Editing a nanobody against a head decoration protein

The target was the head decoration protein from Enterobacterales.

Target sequence: MSEEVLTYFQPLGDSDPVYTARGAADLSAATPALTPLMLNETGKLVAWDGTKAGTAVGLLALSVADSATQVTYFKSGSWRLEDIQWPHGVSDEHLKRNAFVGTALSVV

Starting nanobody, numbered sequentially along the chain: QVQLVETGGGLVQPGGSLRLSCTASGFTIDDTIMRWVRQAPGKGLEWLSGIITFIGRTTYADSVKGRFTISRDNAKNTLYLQMNSLQPDDTAVYFCAASKNLEGDIQLDSLENDYWGQGTQVTVSS

Predicted structure:
């Protein structure tokens, strides 16, 4: 066998790390991907209610058509404000930008 | 029964453009990570681009950024690579690849894939 070390050097990839997890959920309605999630009283993932900064814990990765008791969600990464599916009626930009403070998710 | 089939390769002059298509069968691409990878004659695999199909997030190798565009049409179960400003050192067999591993660290620039196409030849020559 030839001792050829490498024929190519790949230039750097360039994405922020993106991590996913599966979690127990209590979604009872159609929920699009990139909807912010929070934990309810029983520790299940539900759509973030938009009432307090720092209470979102993830972004839904795979959309839900009508209901779900388990979801795949993003735990990290940088996500543009305009790509995130914010709750209806939440207009406060600082609340949105700080929704995930304390997590590995960034709103950019 | 799982199959990825690349089409659209061929001979093109320097500065030209080609659009590659990759049609999947036996699975749906809408919950996968898909990638384009090429192999020049006598050389190793070179990752070019990746896409998280369900959210549309894309990445590119520096060597093709600005010239190549990855996209998909989930309804047609097809991945695309638009290649512009082609040069002779873009000559290679181009592979489409898919990974269904969605848990944990999602590295778009990985060569680890569950399914690979047979490849399509792209030749850039005068």
């Amino acid at each position: 066998m030839s001792e050829e070390v490498l024929t190519y050097f790949q230039p750097l990839g360039d994405s922020d790390p993106v991590y996913t997890a599966r979690g127990a959920a209590d979604l009872s309605a159609a929920t699009p991907a990139l909807t912010p999630l929070m934990l309810n009283e029983t520790g299940k993932l539900v759509a973030w209610d938009g009432t307090k900064a720092g209470t979102a814990v993830g972004l839904l990765a795979l959309s839900v058509a009508d209901s779900a008791t388990q979801v795949t969600y993003f735990k990290s990464g940088s996500w543009r404000l305009e790509d995130i599916q914010w709750p209806h009626g939440v207009s406060d930009e600082h609340l949105k930008r700080n929704a995930f403070v304390g997590t590995a998710l960034s709103v950019v | 029964q799982v199959q990825l089939v690349e089409t659209g390769g061929g001979l093109v002059q320097p500065g030209g453009s080609l659009r590659l298509s990759c049609t999947a069968s036996g699975f749906t691409i809408d919950d996968t990570i898909m990638r384009w990878v090429r192999q020049a004659p006598g050389k190793g695999l070179e990752w070019l681009s990746g896409i998280i199909t369900f959210i549309g997030r894309t990445t590119y190798a520096d060597s093709v950024k600005g010239r190549f565009t990855i996209s998909r049409d989930n309804a047609k179960n097809t991945l695309y690579l638009q290649m512009n400003s082609l040069q002779p050192d873009d000559t290679a067999v181009y592979f489409c690849a898919a990974s269904k591993n969605l848990e944990g660290d999602i590295q778009l620039d990985s060569l680890e894939n569950d399914y690979w196409g047979q490849g399509t030849q792209v030749t850039v020559s005068s």

Every structure and binding effect described here was predicted by computation rather than measured.

The first mutant combined T59→S in the binder's CDR2 loop with L102→F and G104→L in CDR3. T59 had grazed target D14 and S15, L102 had rested on target L62, and the backbones of L102 and G104 had hydrogen-bonded to target T20. The set was predicted to be strongly destabilizing for binding, so the starting sequence remained the working design. No reliable bound structure emerged. Larger side chains may have crowded the backbone pairing, though no single edit could be blamed.

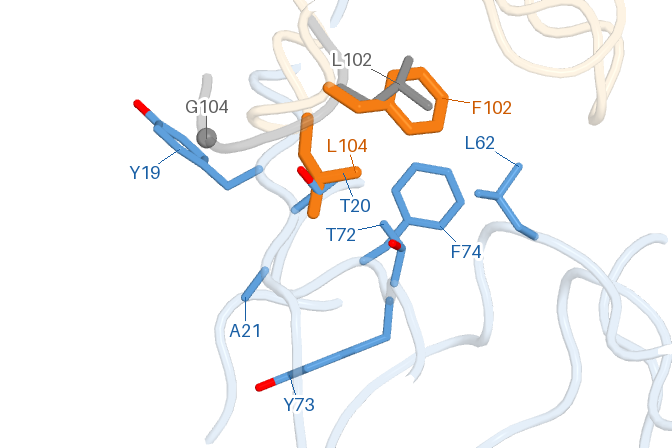
G104→L and L102→F overlaid on the earlier pose near target T20 and L62, with old side chains gray, new ones orange and target residues blue. Here and below, any dashes link polar atoms that lie close in one sampled model; the text follows the consensus of the predictions, so the two can differ.

Next came I106→Y, at a CDR3 residue that had paired its backbone with target V18 and leaned on target T20. Predicted engagement fell relative to the working design, and the edit was dropped. The binder's placement became uncertain, perhaps because the tyrosine ring was too large to sit beside the paired backbones.

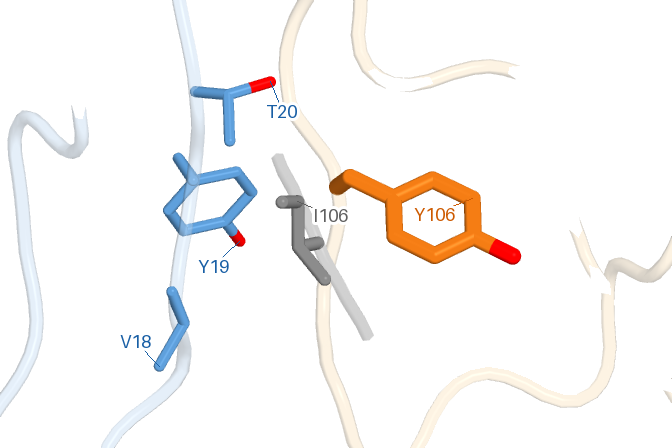
I106→Y with target V18, Y19 and T20.

G104→A added a methyl group to the glycine that hydrogen-bonded to target T20. The computed binding verdict was unfavorable, and glycine stayed. The model gave no dependable pose. Glycine allows close approaches and backbone angles that other residues resist, and this position probably needed that freedom.

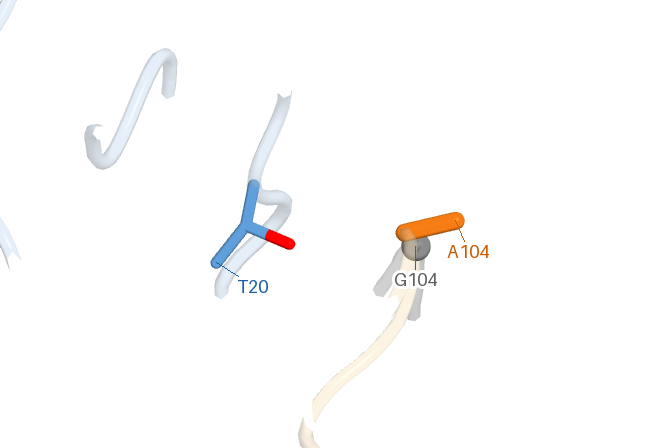
G104→A with target T20.

R57→K in CDR2 came with L102→N and D109→L in CDR3. R57 had lain against target W79 and hydrogen-bonded to the backbone of target S78, L102 had covered target L62, and D109 had no steady partner. Binding was expected to decrease sharply, and none was kept. With no trustworthy pose, the cause stayed open, although lysine lacks arginine's flat bonding group and asparagine is a poor partner for leucine.

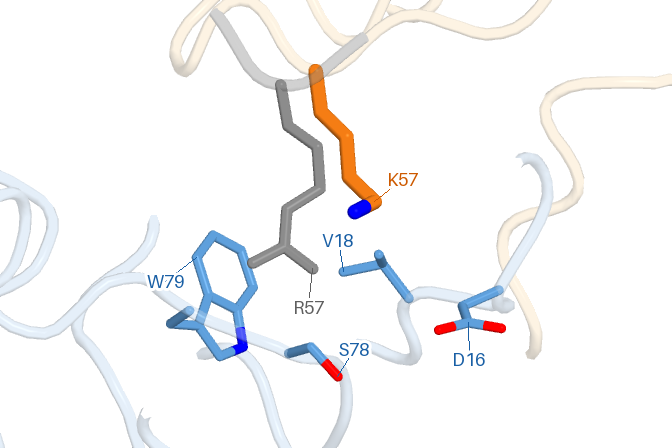
R57→K with target D16, V18, S78 and W79.

G104→K and D109→G changed the glycine beside target T20 and the unengaged aspartate. The pair was predicted to destabilize binding and was set aside. The complex could not be placed with confidence. Given the alanine result, losing G104 may have been explanation enough.

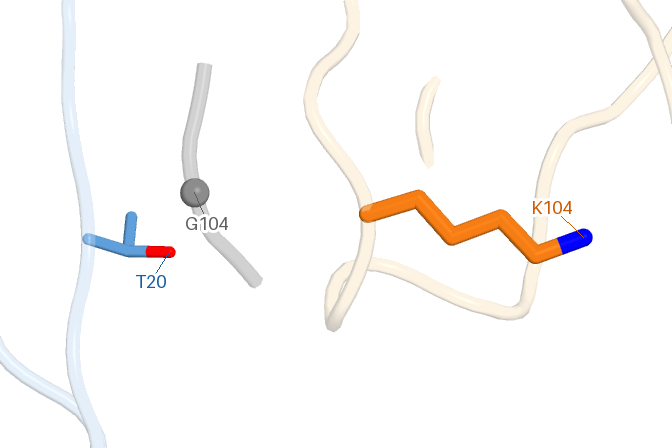
G104→K overlaid on the earlier pose beside target T20.

Another mutant joined F54→L in CDR2 to I106→Y. The F54 ring had sat on target A61 and L62, and I106 against target V18 and T20. Modelled engagement was greatly reduced, and the working design stood. No clear binding arrangement appeared. The loss exceeded that from I106→Y alone, suggesting that leucine replaced the ring poorly.

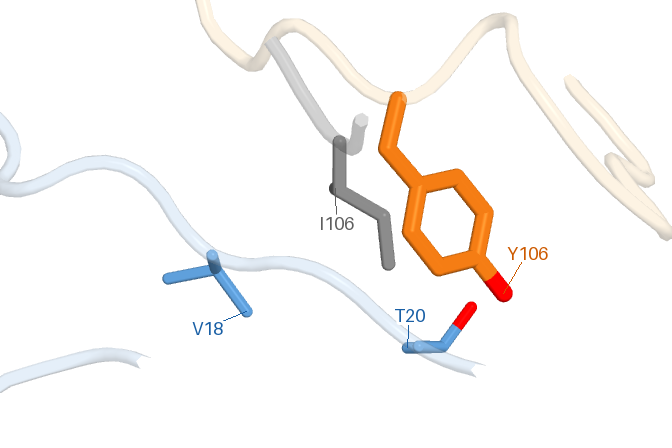
I106→Y overlaid on the earlier pose beside target V18 and T20.

F54→L was then paired with I55→T, altering both the ring over target A61 and L62 and its neighbor, which had nestled against target L34, F74 and W79. The predicted verdict on binding was strongly unfavorable, and both edits were discarded. The pose was again unresolved. A hydroxyl facing that oily patch would plausibly be costly, but its effect could not be separated from losing the ring.

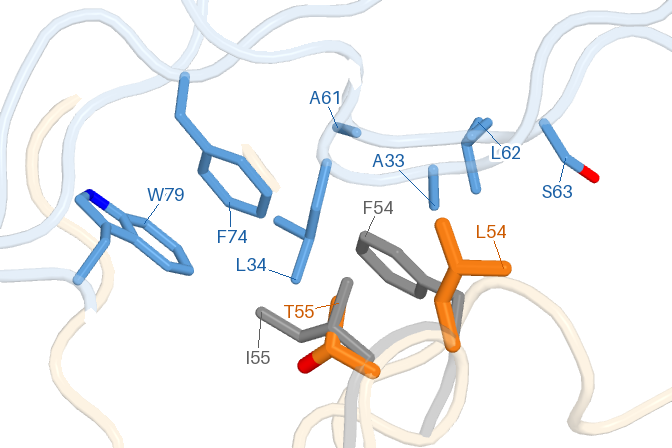
I55→T and F54→L overlaid on the earlier pose near target L34, A61, L62, F74 and W79.

D109→N removed the charge from a residue with no lasting target contact. Binding was expected to stay about level with the working design, which kept D109. The pose shifted and N109 brushed target Q10, while binder R57 gained a salt bridge to target D16 and framework K65 met target D14. These added contacts brought no clear predicted benefit.

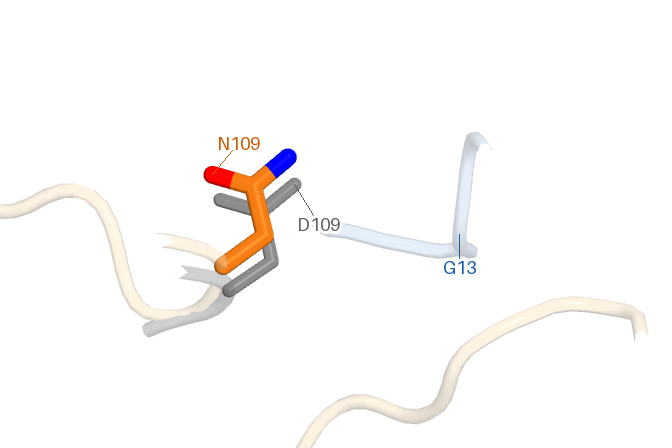
D109→N with target G13.

G104→L and D109→S replaced the glycine bonded to target T20 and the same unpartnered aspartate. The computed verdict was destabilizing for binding, so neither was retained. No convincing pose was found, which again fitted the idea that position 104 could not accommodate a side chain.

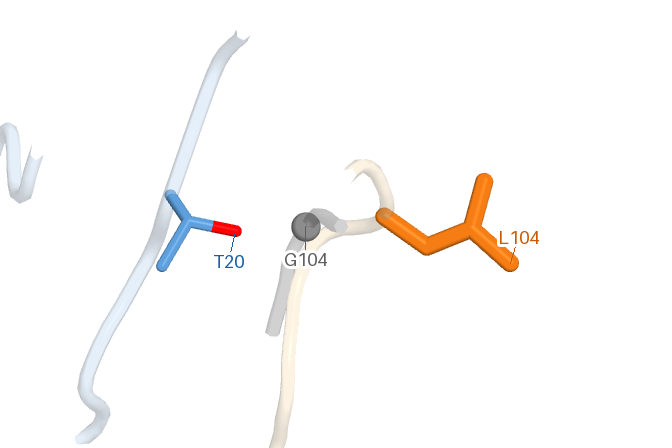
G104→L with target T20.

L102→I moved a branch in the side chain that touched target L62, at a residue whose backbone bonded to target T20. Predicted engagement improved greatly, and this mutant became the working design. I102 kept the same partners, so the contacts alone did not explain the gain. Branching nearer the backbone may have favored an extended shape suited to the target strand.

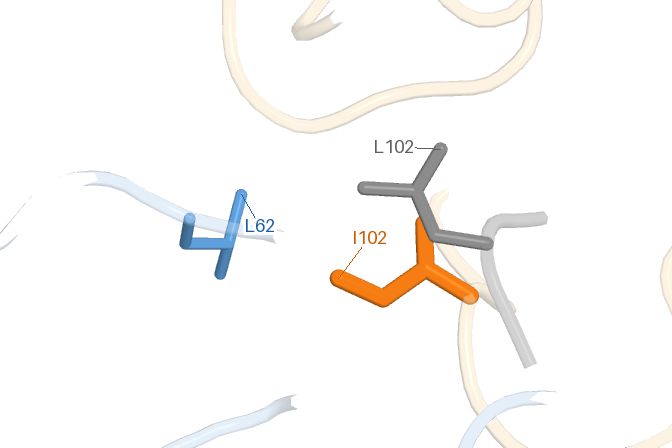
L102→I with target L62.

In CDR2, I52→M changed a residue without steady contact, and I55→V shortened the one against target L34, F74 and W79. For this pair the predicted binding verdict was favorable, and both edits were carried forward. M52 now reached target V18 and F74, while V55 held the old patch. Flexible methionine may have filled spare hydrophobic space, though neither edit was tested alone.

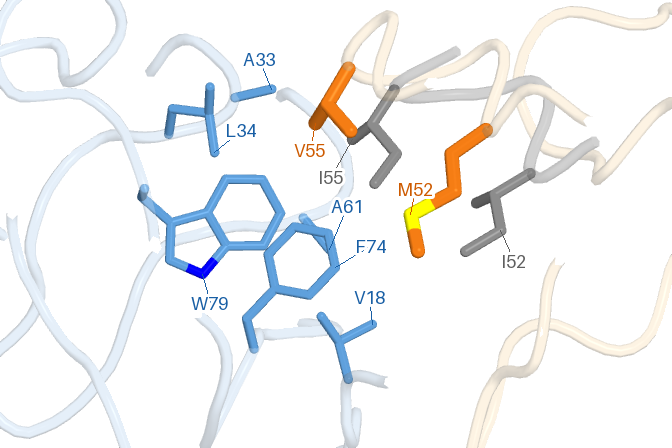
I55→V and I52→M with target V18, L34, F74 and W79.

R57→P and E103→F followed. In the working design, R57 touched target W79, bonded to the backbone of target S78 and formed a salt bridge with target D16, while E103 in CDR3 lay against target R22. Binding was expected to decrease, and the edits were left behind. P57 retained only target W79, and F103 touched target R22 and T72. In the shifted pose, binder V55 reached target A61 and framework S71 met target E3 and V5. These additions probably failed to repay the loss of arginine's polar bonds or of the acid near target R22.

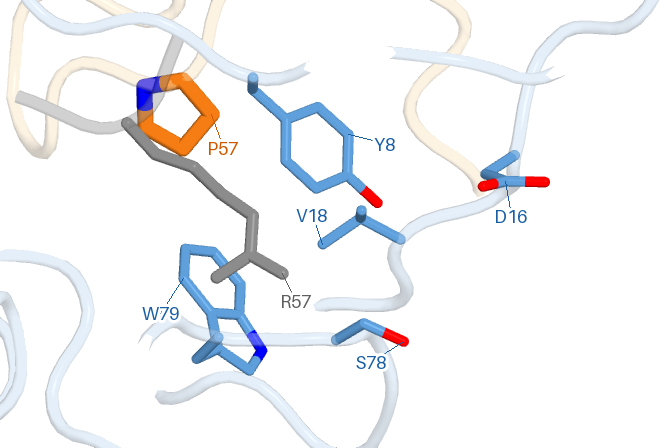
R57→P with target D16, S78 and W79.

D31→V altered a CDR1 residue that only skimmed target L62. It was predicted to be strongly destabilizing for binding and was not adopted. V31 made similarly faint contact, but the binder moved. Local contacts did not explain the loss; the loop may have needed an acid, or tolerated branching near its backbone poorly.

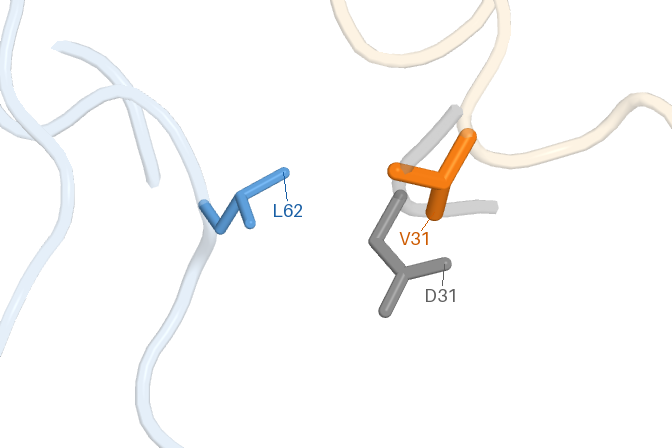
D31→V with target L62.

D31→E was combined with K100→T and D105→Y in CDR3. D31 had grazed target L62, K100 had no consistent partner, and D105 had rested on target Y19. Modelled engagement improved, and all three edits entered the working design. As the pose shifted, E31 settled against target L62, Y105 lay on target Y19, T100 remained unengaged, and binder I106 lost its packing on target T20. Glutamate's longer reach or tyrosine's broader surface may have helped, but the credit could not be divided.

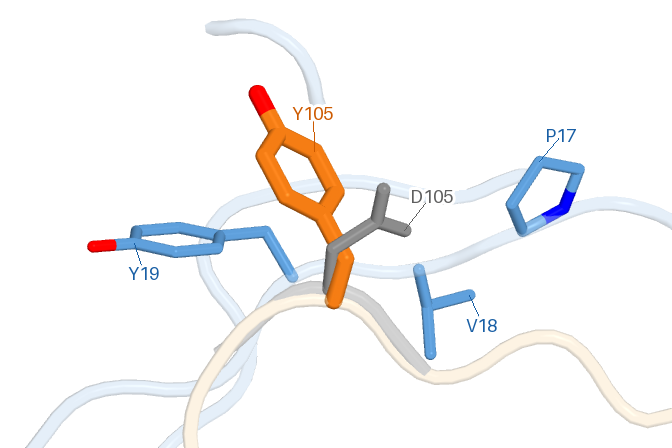
D105→Y with target P17, V18 and Y19.

E31→I replaced the glutamate now resting on target L62. The computed binding verdict was strongly unfavorable, and E31 stayed. No reliable pose remained. Like valine, isoleucine is uncharged and branches close to the backbone, and either property might have caused both losses.

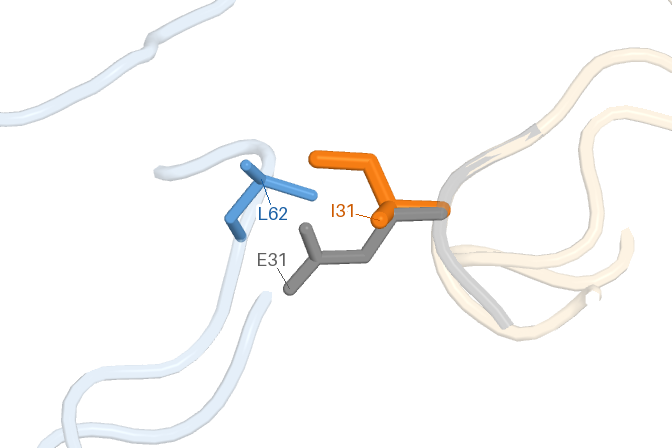
E31→I overlaid on the earlier pose beside target L62.

Y105→V exchanged the ring lying on target Y19 for a small branched side chain. Binding was expected to remain about level, and the working design kept tyrosine. V105 still touched target Y19, although binder T59 lost its contact with target S15. An aromatic ring therefore seemed unnecessary here.

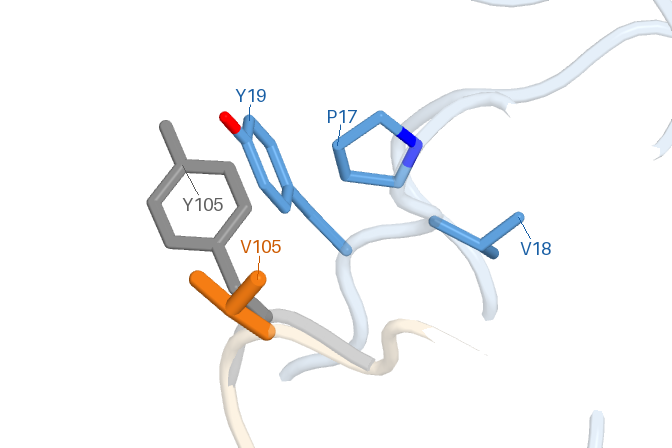
Y105→V with target P17, V18 and Y19.

The best design carried D31→E, I52→M, I55→V, K100→T, L102→I and D105→Y. It was predicted to bind far better than the start, with a confidently modelled interface.

Final sequence: QVQLVETGGGLVQPGGSLRLSCTASGFTIDETIMRWVRQAPGKGLEWLSGIMTFVGRTTYADSVKGRFTISRDNAKNTLYLQMNSLQPDDTAVYFCAASTNIEGYIQLDSLENDYWGQGTQVTVSS

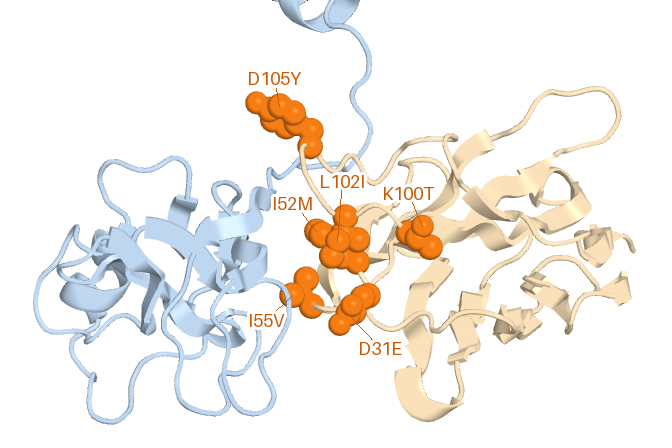
The whole final complex, with the target pale blue, the binder pale orange and side chains that differ from the start as orange spheres.

The predictions favored a binder whose CDR3 backbone bonded to target V18 and T20, with isoleucine at 102, glycine at 104 and isoleucine rather than tyrosine at 106. Position 105 accepted tyrosine or valine against target Y19. In CDR2, where the evidence came from combined edits, they favored hydrophobic M52, F54 and V55 around target F74, with R57 reaching target S78 and W79. Position 31 fared best with an acid, finally glutamate against target L62. The changes to avoid were a side chain at 104, valine or isoleucine at 31 and, less certainly, losing the ring at 54, adding polarity at 55 or replacing the arginine at 57.